The target is a BRCT domain of mouse PAX-interacting protein 1, a protein involved in the DNA damage response. The binding site consists mostly of loops, with contributions from neighbouring helices and a strand, and the binder is a nanobody. All structures and binding effects described here are inferred by computation, and none has been measured.

Target sequence: PGGKPCSQHIISVTGFVDNDRDDLKLMAYLAGAKYTGYLCRSNTVLICKEPSGLKYEKAKEWRIPCVNAQWLGDILLGNFEALRQVQYS

Starting nanobody: QVQLQESGGGLVQAGGSLRLSCVASGRSISRDAMVWFRQAPGKERKFVAAIDDNGTDYAESVKGRFTISRDNAKNTVHLQMNSLKPEDTAVYYCHSVDDRTDPEYWGKGTQVTVSS

A model of the two together, with the target as the first chain:
Amino acid sequence: PGGKPCSQHIISVTGFVDNDRDDLKLMAYLAGAKYTGYLCRSNTVLICKEPSGLKYEKAKEWRIPCVNAQWLGDILLGNFEALRQVQYS
Amino acid sequence: QVQLQESGGGLVQAGGSLRLSCVASGRSISRDAMVWFRQAPGKERKFVAAIDDNGTDYAESVKGRFTISRDNAKNTVHLQMNSLKPEDTAVYYCHSVDDRTDPEYWGKGTQVTVSS
């Protein structure tokens, strides 16, 4: 309720288009996170379809954790151990 | 090819107002995240304001003074800057990120100078 598990997160995504991207925006909202279409230093996590691309390289440079979409899916299903996992760092 | 063109910068007295515009060509920005950044001499580019389908966001230093808006029919994003301070002096850049796999686009910037 209220999307509390990611309430301190500012999520951006890369590699997802159209419906998949819209789904991730909704999932971020349901998890309580703020979502941005851009990446800046204040973002706290980047959800990547692939570990590649300009956003991914900037996230690595800025030491922003990079995860896959299952990270967010697991959190929404109640697997809060996912909050401690980084899959592309 | 995609181009972002800023306009509306200039010299203004403290307490004054300016309205920046960014016109996009080469693609529609209707689904993009549109962002204003600014860069003072010798400093990193800093986030100012953003607008996307879900709403707007602002840096704390400009909340209540600046307003971002978007006119999709004109493929334009605006930044209304009120109660300007000398600290707002910078080159202001328009930035877009499309809803695909992250082509990023930047304008060339427009200078805003706020005199005391």
């Amino acid at each position: 309720p209220g999307g509390k598990p990611c309430s301190q997160h500012i999520i951006s995504v890369t590699g997802f288009v159209d419906n998949d991207r819209d789904d991730l925006k909704l999932m971020a909202y349901l998890a309580g996170a703020k979502y941005t279409g851009y990446l800046c230093r204040s973002n706290t996590v980047l959800i990547c379809k692939e570990p590649s691309g300009l956003k991914y390289e900037k996230a690595k440079e800025w030491r922003i954790p990079c995860v896959n979409a299952q990270w967010l899916g697991d959190i929404l299903l109640g697997n809060f151990e996912a909050l401690r996992q980084v899959q592309y760092s | 090819q995609v181009q972002l063109q800023e306009s509306g910068g200039g010299l203004v007295q403290a307490g004054g107002s300016l309205r920046l515009s960014c016109v996009a060509s080469g693609r529609s920005i209707s689904r993009d995240a549109m962002v204003w950044f600014r860069q003072a001499p010798g400093k990193e580019r800093k986030f100012v304001a953003a607008i996307d389908d879900n709403g707007t966001d602002y840096a704390e230093s400009v909340k209540g003074r600046f307003t971002i808006s978007r006119d999709n029919a004109k493929n334009t994003v605006h930044l209304q800057m009120n109660s300007l301070k000398p600290e707002d002096t910078a080159v202001y850049y328009c930035h877009s990120v499309d809803d695909r796999t992250d082509p990023e686009y930047w304008g060339k910037g427009t200078q805003v100078t706020v005199s005391s």

Residues are numbered sequentially along each chain, not by an antibody scheme. In the starting model, binder residues Val35, Phe47, Ala50 and Val97 gather around target Tyr38. Binder Glu44 forms a salt bridge with target Arg41, and binder Asp57 with target Lys34. In CDR3, the nanobody's third binding loop, Asp102 hydrogen-bonds to target Thr14 and pairs with target Lys55.

Every mutation is in the binder. Each variant is compared with the parent sequence, meaning the best design up to that point.

## Variant 1: positions 97 and 100

With isoleucine in place of Val97 and lysine in place of Arg100, predicted affinity decreases. In the parent, Val97 rests against target Gly37 and Tyr38, while Arg100 only grazes target Phe16, Val17 and Arg21. The variant cannot be placed reliably on the target, so its contacts are unknown. Isoleucine's extra carbon may crowd a snug position, but the two mutations are not tested separately. Neither is kept.

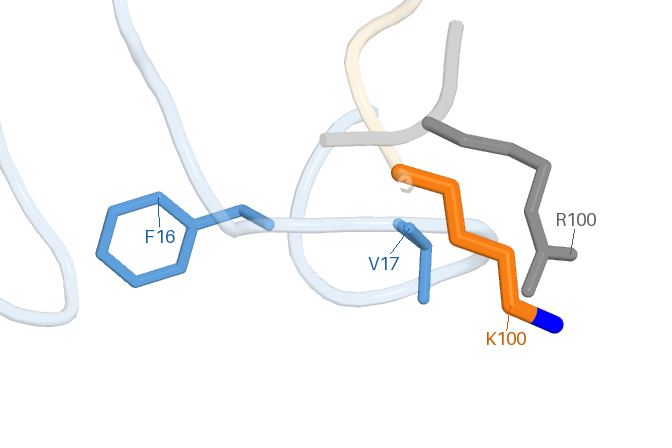
Lysine in place of Arg100 near target Phe16 and Val17, with the old side chain gray, the new one orange and target residues blue. Dashes in these pictures mark polar contacts in a single prediction; only those that persist from model to model count as bonds in the text.

## Variant 2: positions 100 and 102

Serine in place of both Arg100 and Asp102 is predicted to be deleterious, and the parent sequence stays. No dependable bound structure emerges. Serine lacks the charge that pairs Asp102 with target Lys55, and the hydrogen bond to target Thr14 may also suffer. That seems a likelier cost than losing the faint contacts of Arg100.

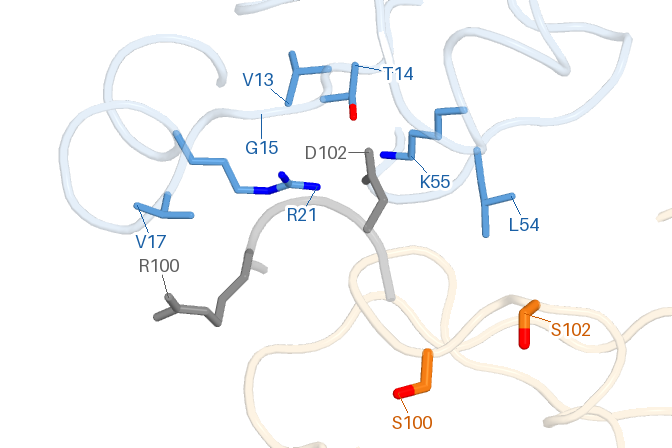
Serines in place of Arg100 and Asp102, overlaid on the parent's pose near target Thr14, Arg21 and Lys55.

## Variant 3: position 104

A variant with tyrosine in place of Glu104 is predicted to bind more weakly and is set aside. This CDR3 glutamate only brushes target Leu54 and Lys55, and the variant's placement is uncertain. Removing a negative charge near a lysine could matter, but such light contacts do not really explain the result.

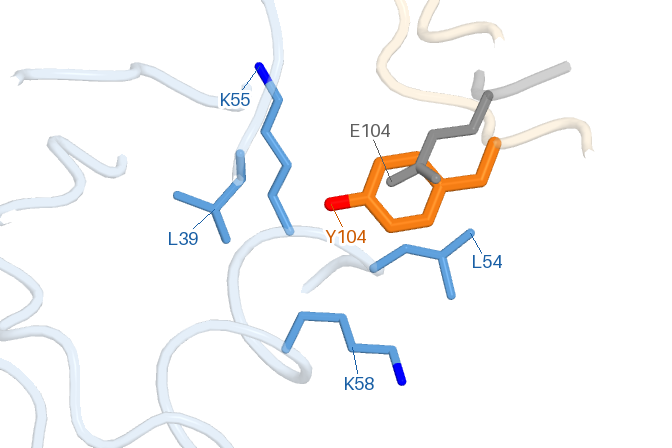
Tyrosine in place of Glu104, with target Leu39, Leu54, Lys55 and Lys58.

## Variant 4: positions 54, 100 and 103

With glutamine in place of Asn54, lysine in place of Arg100 and alanine in place of Pro103, predicted affinity increases. In CDR2, Asn54 hardly reached target Tyr35, whereas the longer glutamine lies against target Tyr29. Binder Lys100 forms a salt bridge with target Asp22, and its backbone hydrogen-bonds to that of target Asp18. Position 103 makes no lasting contact before or after, though removing proline may let the loop settle differently. Binder Asp53 also gains a salt bridge to target Lys25.

No single mutation can take the credit, particularly as Lys100 also appeared in variant 1. All three enter the parent sequence.

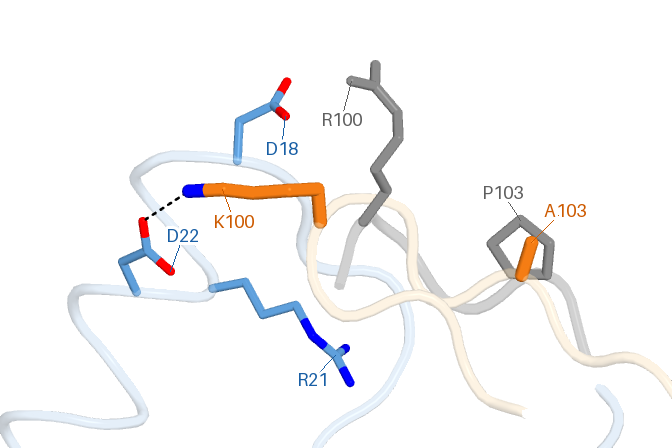
Lysine in place of Arg100 and alanine in place of Pro103, with the old binder overlaid on the new pose near target Asp18, Arg21 and Asp22.

## Variant 5: position 53

Serine in place of Asp53 is predicted to be neutral. The salt bridge to target Lys25 disappears, and serine finds no stable contact to replace it. That bridge therefore seems to contribute little, as often happens when charged groups interact almost as well with water as with each other. The parent retains Asp53.

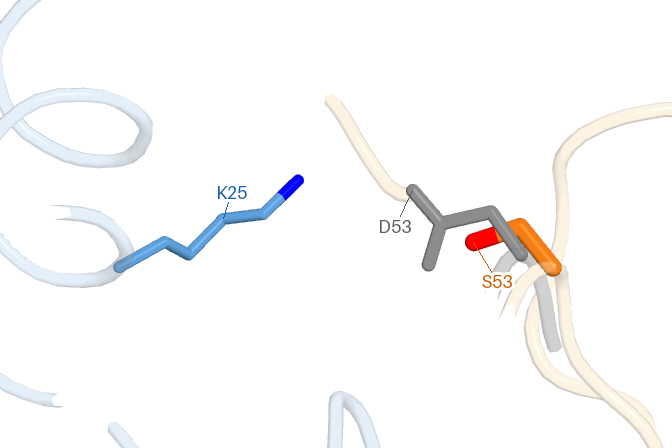
Serine in place of Asp53, beside target Lys25.

## Variant 6: position 52

With glutamate in place of Asp52, predicted affinity increases greatly. The aspartate only skimmed the target loop from Tyr35 to Tyr38. Glutamate lies against target Thr36 and Tyr38 and hydrogen-bonds to the backbone of target Gly37.

The charge is unchanged, so the gain probably comes from reach: one more methylene lets the carboxylate meet the backbone while the side chain fits along the loop. Binder Asp53 loses its bridge to target Lys25, which variant 5 suggested was dispensable. Glu52 is carried forward.

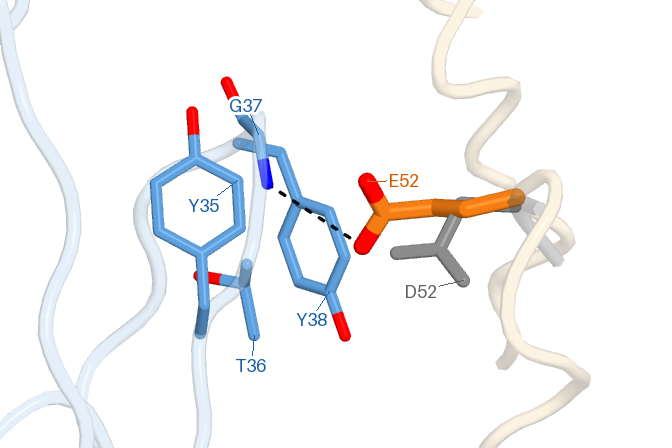
Glutamate in place of Asp52, with target Tyr35, Thr36, Gly37 and Tyr38.

## Variant 7: positions 98, 102 and 104

Glycine in place of both Asp98 and Asp102, with phenylalanine in place of Glu104, is expected to hurt greatly. In the current parent, Asp102 hydrogen-bonds to target Thr14 and the backbone of target Gly15, and forms salt bridges with target Arg21 and Lys55. Binder Asp98 grazes that arginine, and binder Glu104 leans on that lysine.

The variant yields no trustworthy pose and is dropped. Losing Asp102 is a plausible cause, although the glycines may also loosen CDR3.

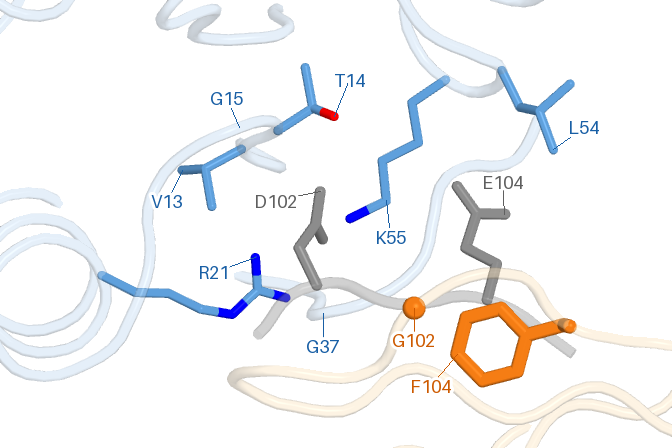
Glycine in place of Asp102 and phenylalanine in place of Glu104, overlaid on the parent's pose near target Thr14, Gly15, Arg21 and Lys55.

## Variant 8: positions 99 and 104

Serine in place of both Asp99 and Glu104 is predicted to be beneficial. Asp99 hydrogen-bonded through its backbone to target Arg21, but held a negative charge close to target Asp22. Serine preserves the bond and presumably relieves the repulsion. Ser104 gives up the contact with target Lys55, against which binder Asp102 now packs. The separate effects of the serines are unknown, and both join the parent sequence.

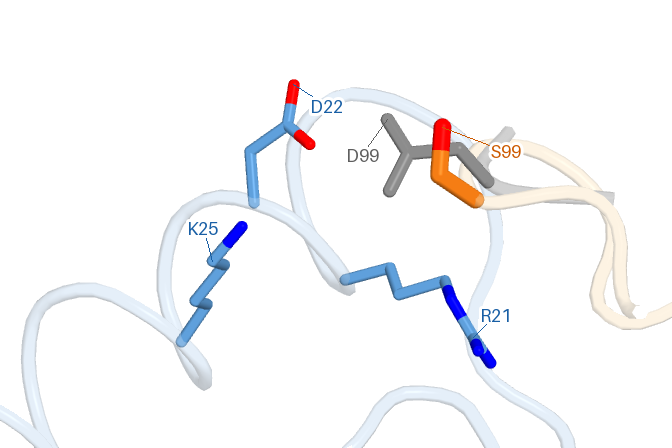
Serine in place of Asp99, with target Arg21, Asp22 and Lys25.

## Variant 9: positions 52, 98 and 99

This variant has asparagine in place of Glu52, glutamate in place of Asp98 and aspartate in place of Ser99, and is predicted to bind far more weakly. Asn52 hydrogen-bonds to the backbone of target Tyr35 but loses glutamate's hold on target Thr36, Gly37 and Tyr38. Position 98 remains marginal. Asp99 gains a salt bridge to target Lys25, yet again sits near the like charge of target Asp22.

Elsewhere, binder Gln54 loses a hydrogen bond it makes to target Lys25 in the parent, and binder Asp102 no longer packs against target Arg21 and Lys55. New packing by binder Lys100 and Thr101 apparently cannot compensate. The parent stands.

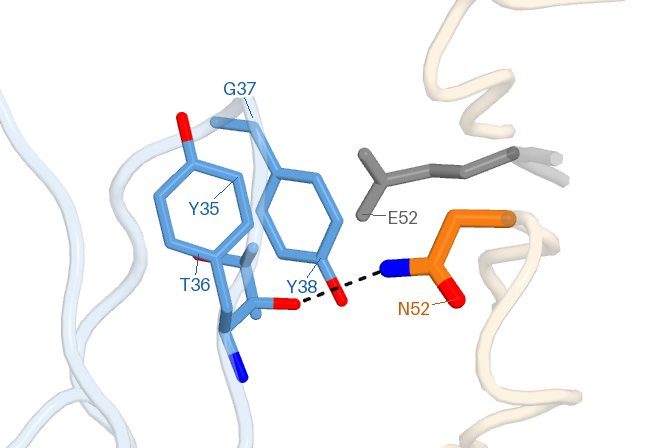
Asparagine in place of Glu52, with target Tyr35 through Tyr38.

## Variant 10: positions 52 and 98

With glutamine in place of Glu52 and phenylalanine in place of Asp98, predicted affinity decreases sharply, and neither is adopted. The model offers no reliable complex. Glutamine has glutamate's length but no charge, so it may bond less well to the backbone of target Gly37. Alternatively, a bulky ring may not fit where Asp98 merely brushed target Arg21.

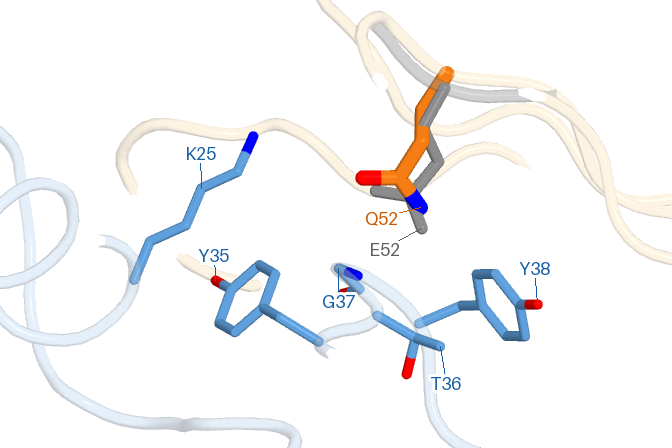
Glutamine in place of Glu52, overlaid on the parent's pose near target Lys25 and Tyr35 through Tyr38.

## Variant 11: positions 98 and 102

Isoleucine in place of Asp98 together with serine in place of Asp102 is predicted to be strongly deleterious, leaving the parent unchanged. The new contacts cannot be read with confidence, but serine cannot reproduce the salt bridges to target Arg21 and Lys55. This fits an important role for Asp102. However, Asp98 may matter more than its slight contact suggests, perhaps by shaping the loop.

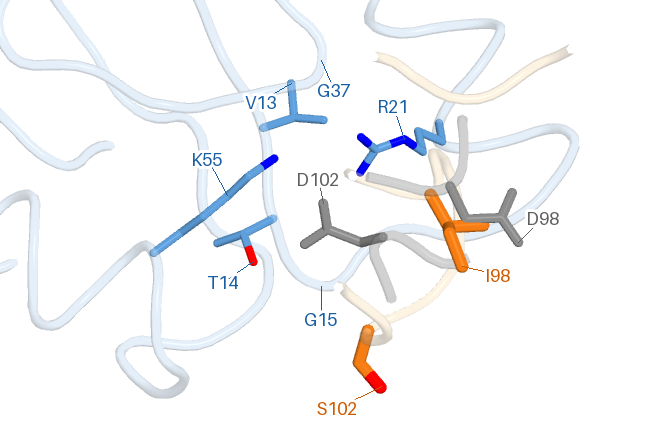
Serine in place of Asp102 and isoleucine in place of Asp98, overlaid on the parent's pose near target Thr14, Arg21 and Lys55.

## Variant 12: position 100

Tyrosine in place of Lys100 is expected to hurt severely. The backbone hydrogen bond with target Asp18 survives, and tyrosine adds packing against that residue, but the salt bridge to target Asp22 is gone. Because this mutation is made alone, it is good evidence that lysine's charge pairing is worth more here than the added packing. Lys100 stays.

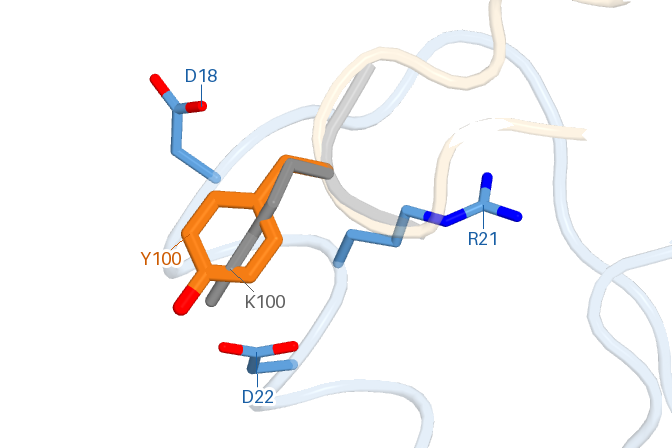
Tyrosine in place of Lys100, with target Asp18, Arg21 and Asp22.

## Variant 13: positions 52, 97 and 100

With aspartate in place of Glu52, arginine in place of Val97 and tyrosine in place of Lys100, the nanobody is predicted to bind much more weakly. It has no well-defined pose and is discarded. Aspartate reverses the gain of variant 6, and tyrosine repeats variant 12. Arginine may add to the damage by putting a long, charged side chain where valine fitted against target Gly37 and Tyr38.

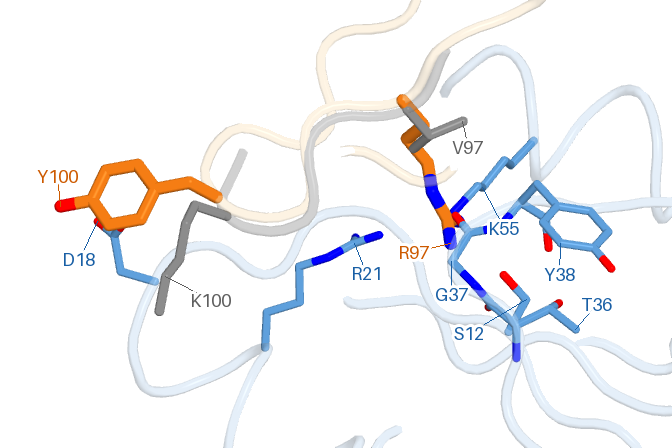
Arginine in place of Val97 and tyrosine in place of Lys100, overlaid on the parent's pose near target Asp18, Arg21, Gly37 and Tyr38.

## Variant 14: positions 52 and 99

Methionine in place of Glu52 and glycine in place of Ser99 bring a large decrease in predicted affinity, so the parent is retained. The bound arrangement is uncertain. Methionine is long but poorly suited to replace the hydrogen bond to target Gly37. Glycine could in principle keep the backbone bond to target Arg21, though its flexibility may unsettle the loop.

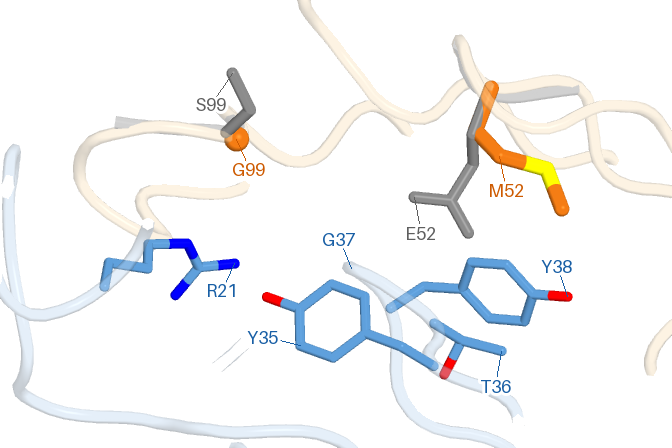
Methionine in place of Glu52 and glycine in place of Ser99, overlaid on the parent's pose near target Arg21 and Tyr35 through Tyr38.

## Variant 15: positions 99 and 101

Aspartate in place of Ser99, combined with tyrosine in place of Thr101, is predicted to be highly deleterious. Tyrosine packs against target Val17, which threonine scarcely reached, but position 99 loses its backbone bond to target Arg21. Binder Asp102 also stops packing against that arginine, and binder Gln54 loses its bond to target Lys25. The new contact seems a poor trade for these losses, and neither mutation is kept.

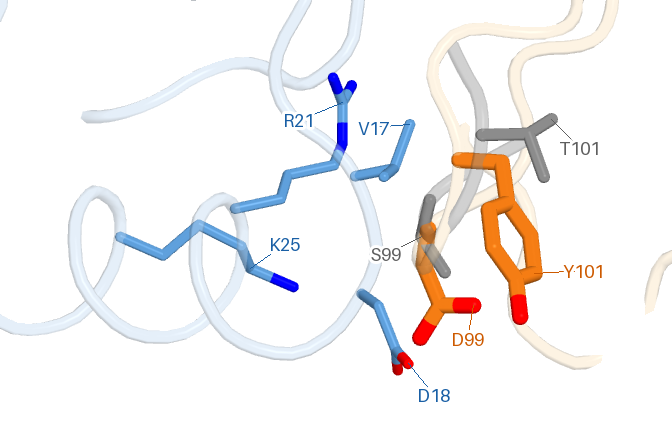
Aspartate in place of Ser99 and tyrosine in place of Thr101, with target Val17, Asp18, Arg21 and Lys25.

## Variant 16: position 57

Glutamate in place of Asp57 leaves predicted affinity about the same. The salt bridge from CDR2 to target Lys34 gives way to a glancing contact with target Tyr38, suggesting that this bridge contributes little. Lengthening an acid, so useful at position 52, appears to pay only where there is something to reach. The parent keeps Asp57.

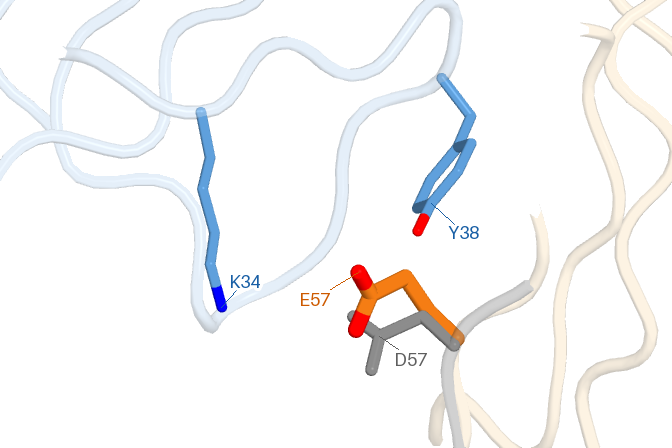
Glutamate in place of Asp57, with target Lys34 and Tyr38.

## Variant 17: position 101

Leucine in place of Thr101 is expected to hurt greatly and is not adopted. The light touch on target Val17 vanishes, and the binder shifts on the target. Binder Ser99 loses its backbone bond to target Arg21, and binder Asp102 its packing against target Arg21 and Lys55. Together with variant 15, this suggests that threonine supports a loop shape that larger side chains disturb.

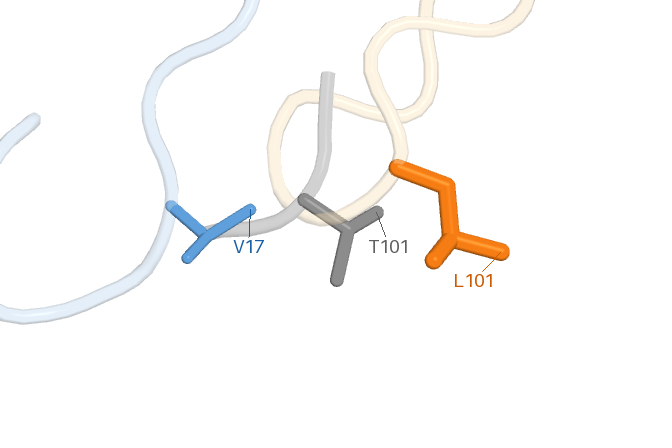
Leucine in place of Thr101, beside target Val17.

## The resulting design

The best design is variant 8, which is predicted to bind far more tightly than the starting nanobody and has a confidently modelled interface. It carries glutamate in place of Asp52, glutamine in place of Asn54, lysine in place of Arg100, alanine in place of Pro103, and serine in place of both Asp99 and Glu104.

Final sequence: QVQLQESGGGLVQAGGSLRLSCVASGRSISRDAMVWFRQAPGKERKFVAAIEDQGTDYAESVKGRFTISRDNAKNTVHLQMNSLKPEDTAVYYCHSVDSKTDASYWGKGTQVTVSS

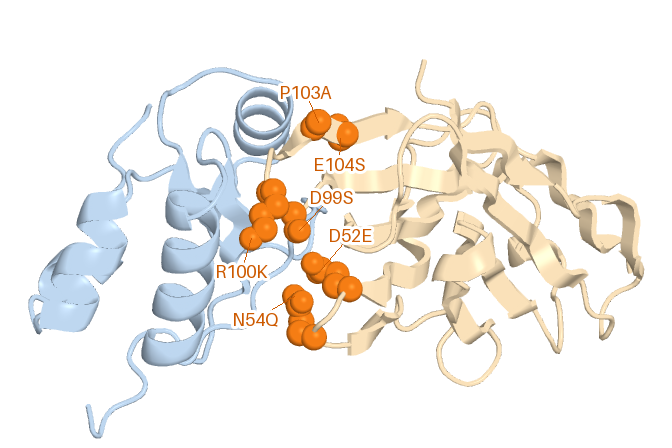
The whole final complex, with the target pale blue, the binder pale orange and side chains that differ from the start as orange spheres.

## What this target wants

The predictions favor a hydrophobic cradle for target Tyr38, built from binder Val35, Phe47, Ala50 and Val97. Of these, only Val97 was varied, and never alone. Beside the cradle, the clearest preference is for glutamate at binder position 52, long enough to reach the backbone of target Gly37. Binder Gln54 adds hydrogen bonds to target Lys25 and the backbone of target Tyr35, while the untested binder Glu44 pairs with target Arg41.

In CDR3, the predictions favor matched charges: binder Lys100 against target Asp22, and binder Asp102 against target Arg21 and Lys55. They also favor a small, neutral serine at binder position 99 and threonine at 101. Binder Asp98 is best left alone, although it was only replaced alongside other residues. Binder positions 53 and 57 appear more tolerant.

On the binder, the predictions argue against shortening or neutralizing Glu52, enlarging Val97, placing an acid at 99, removing the charge at 100 or 102, and adding bulk at 101.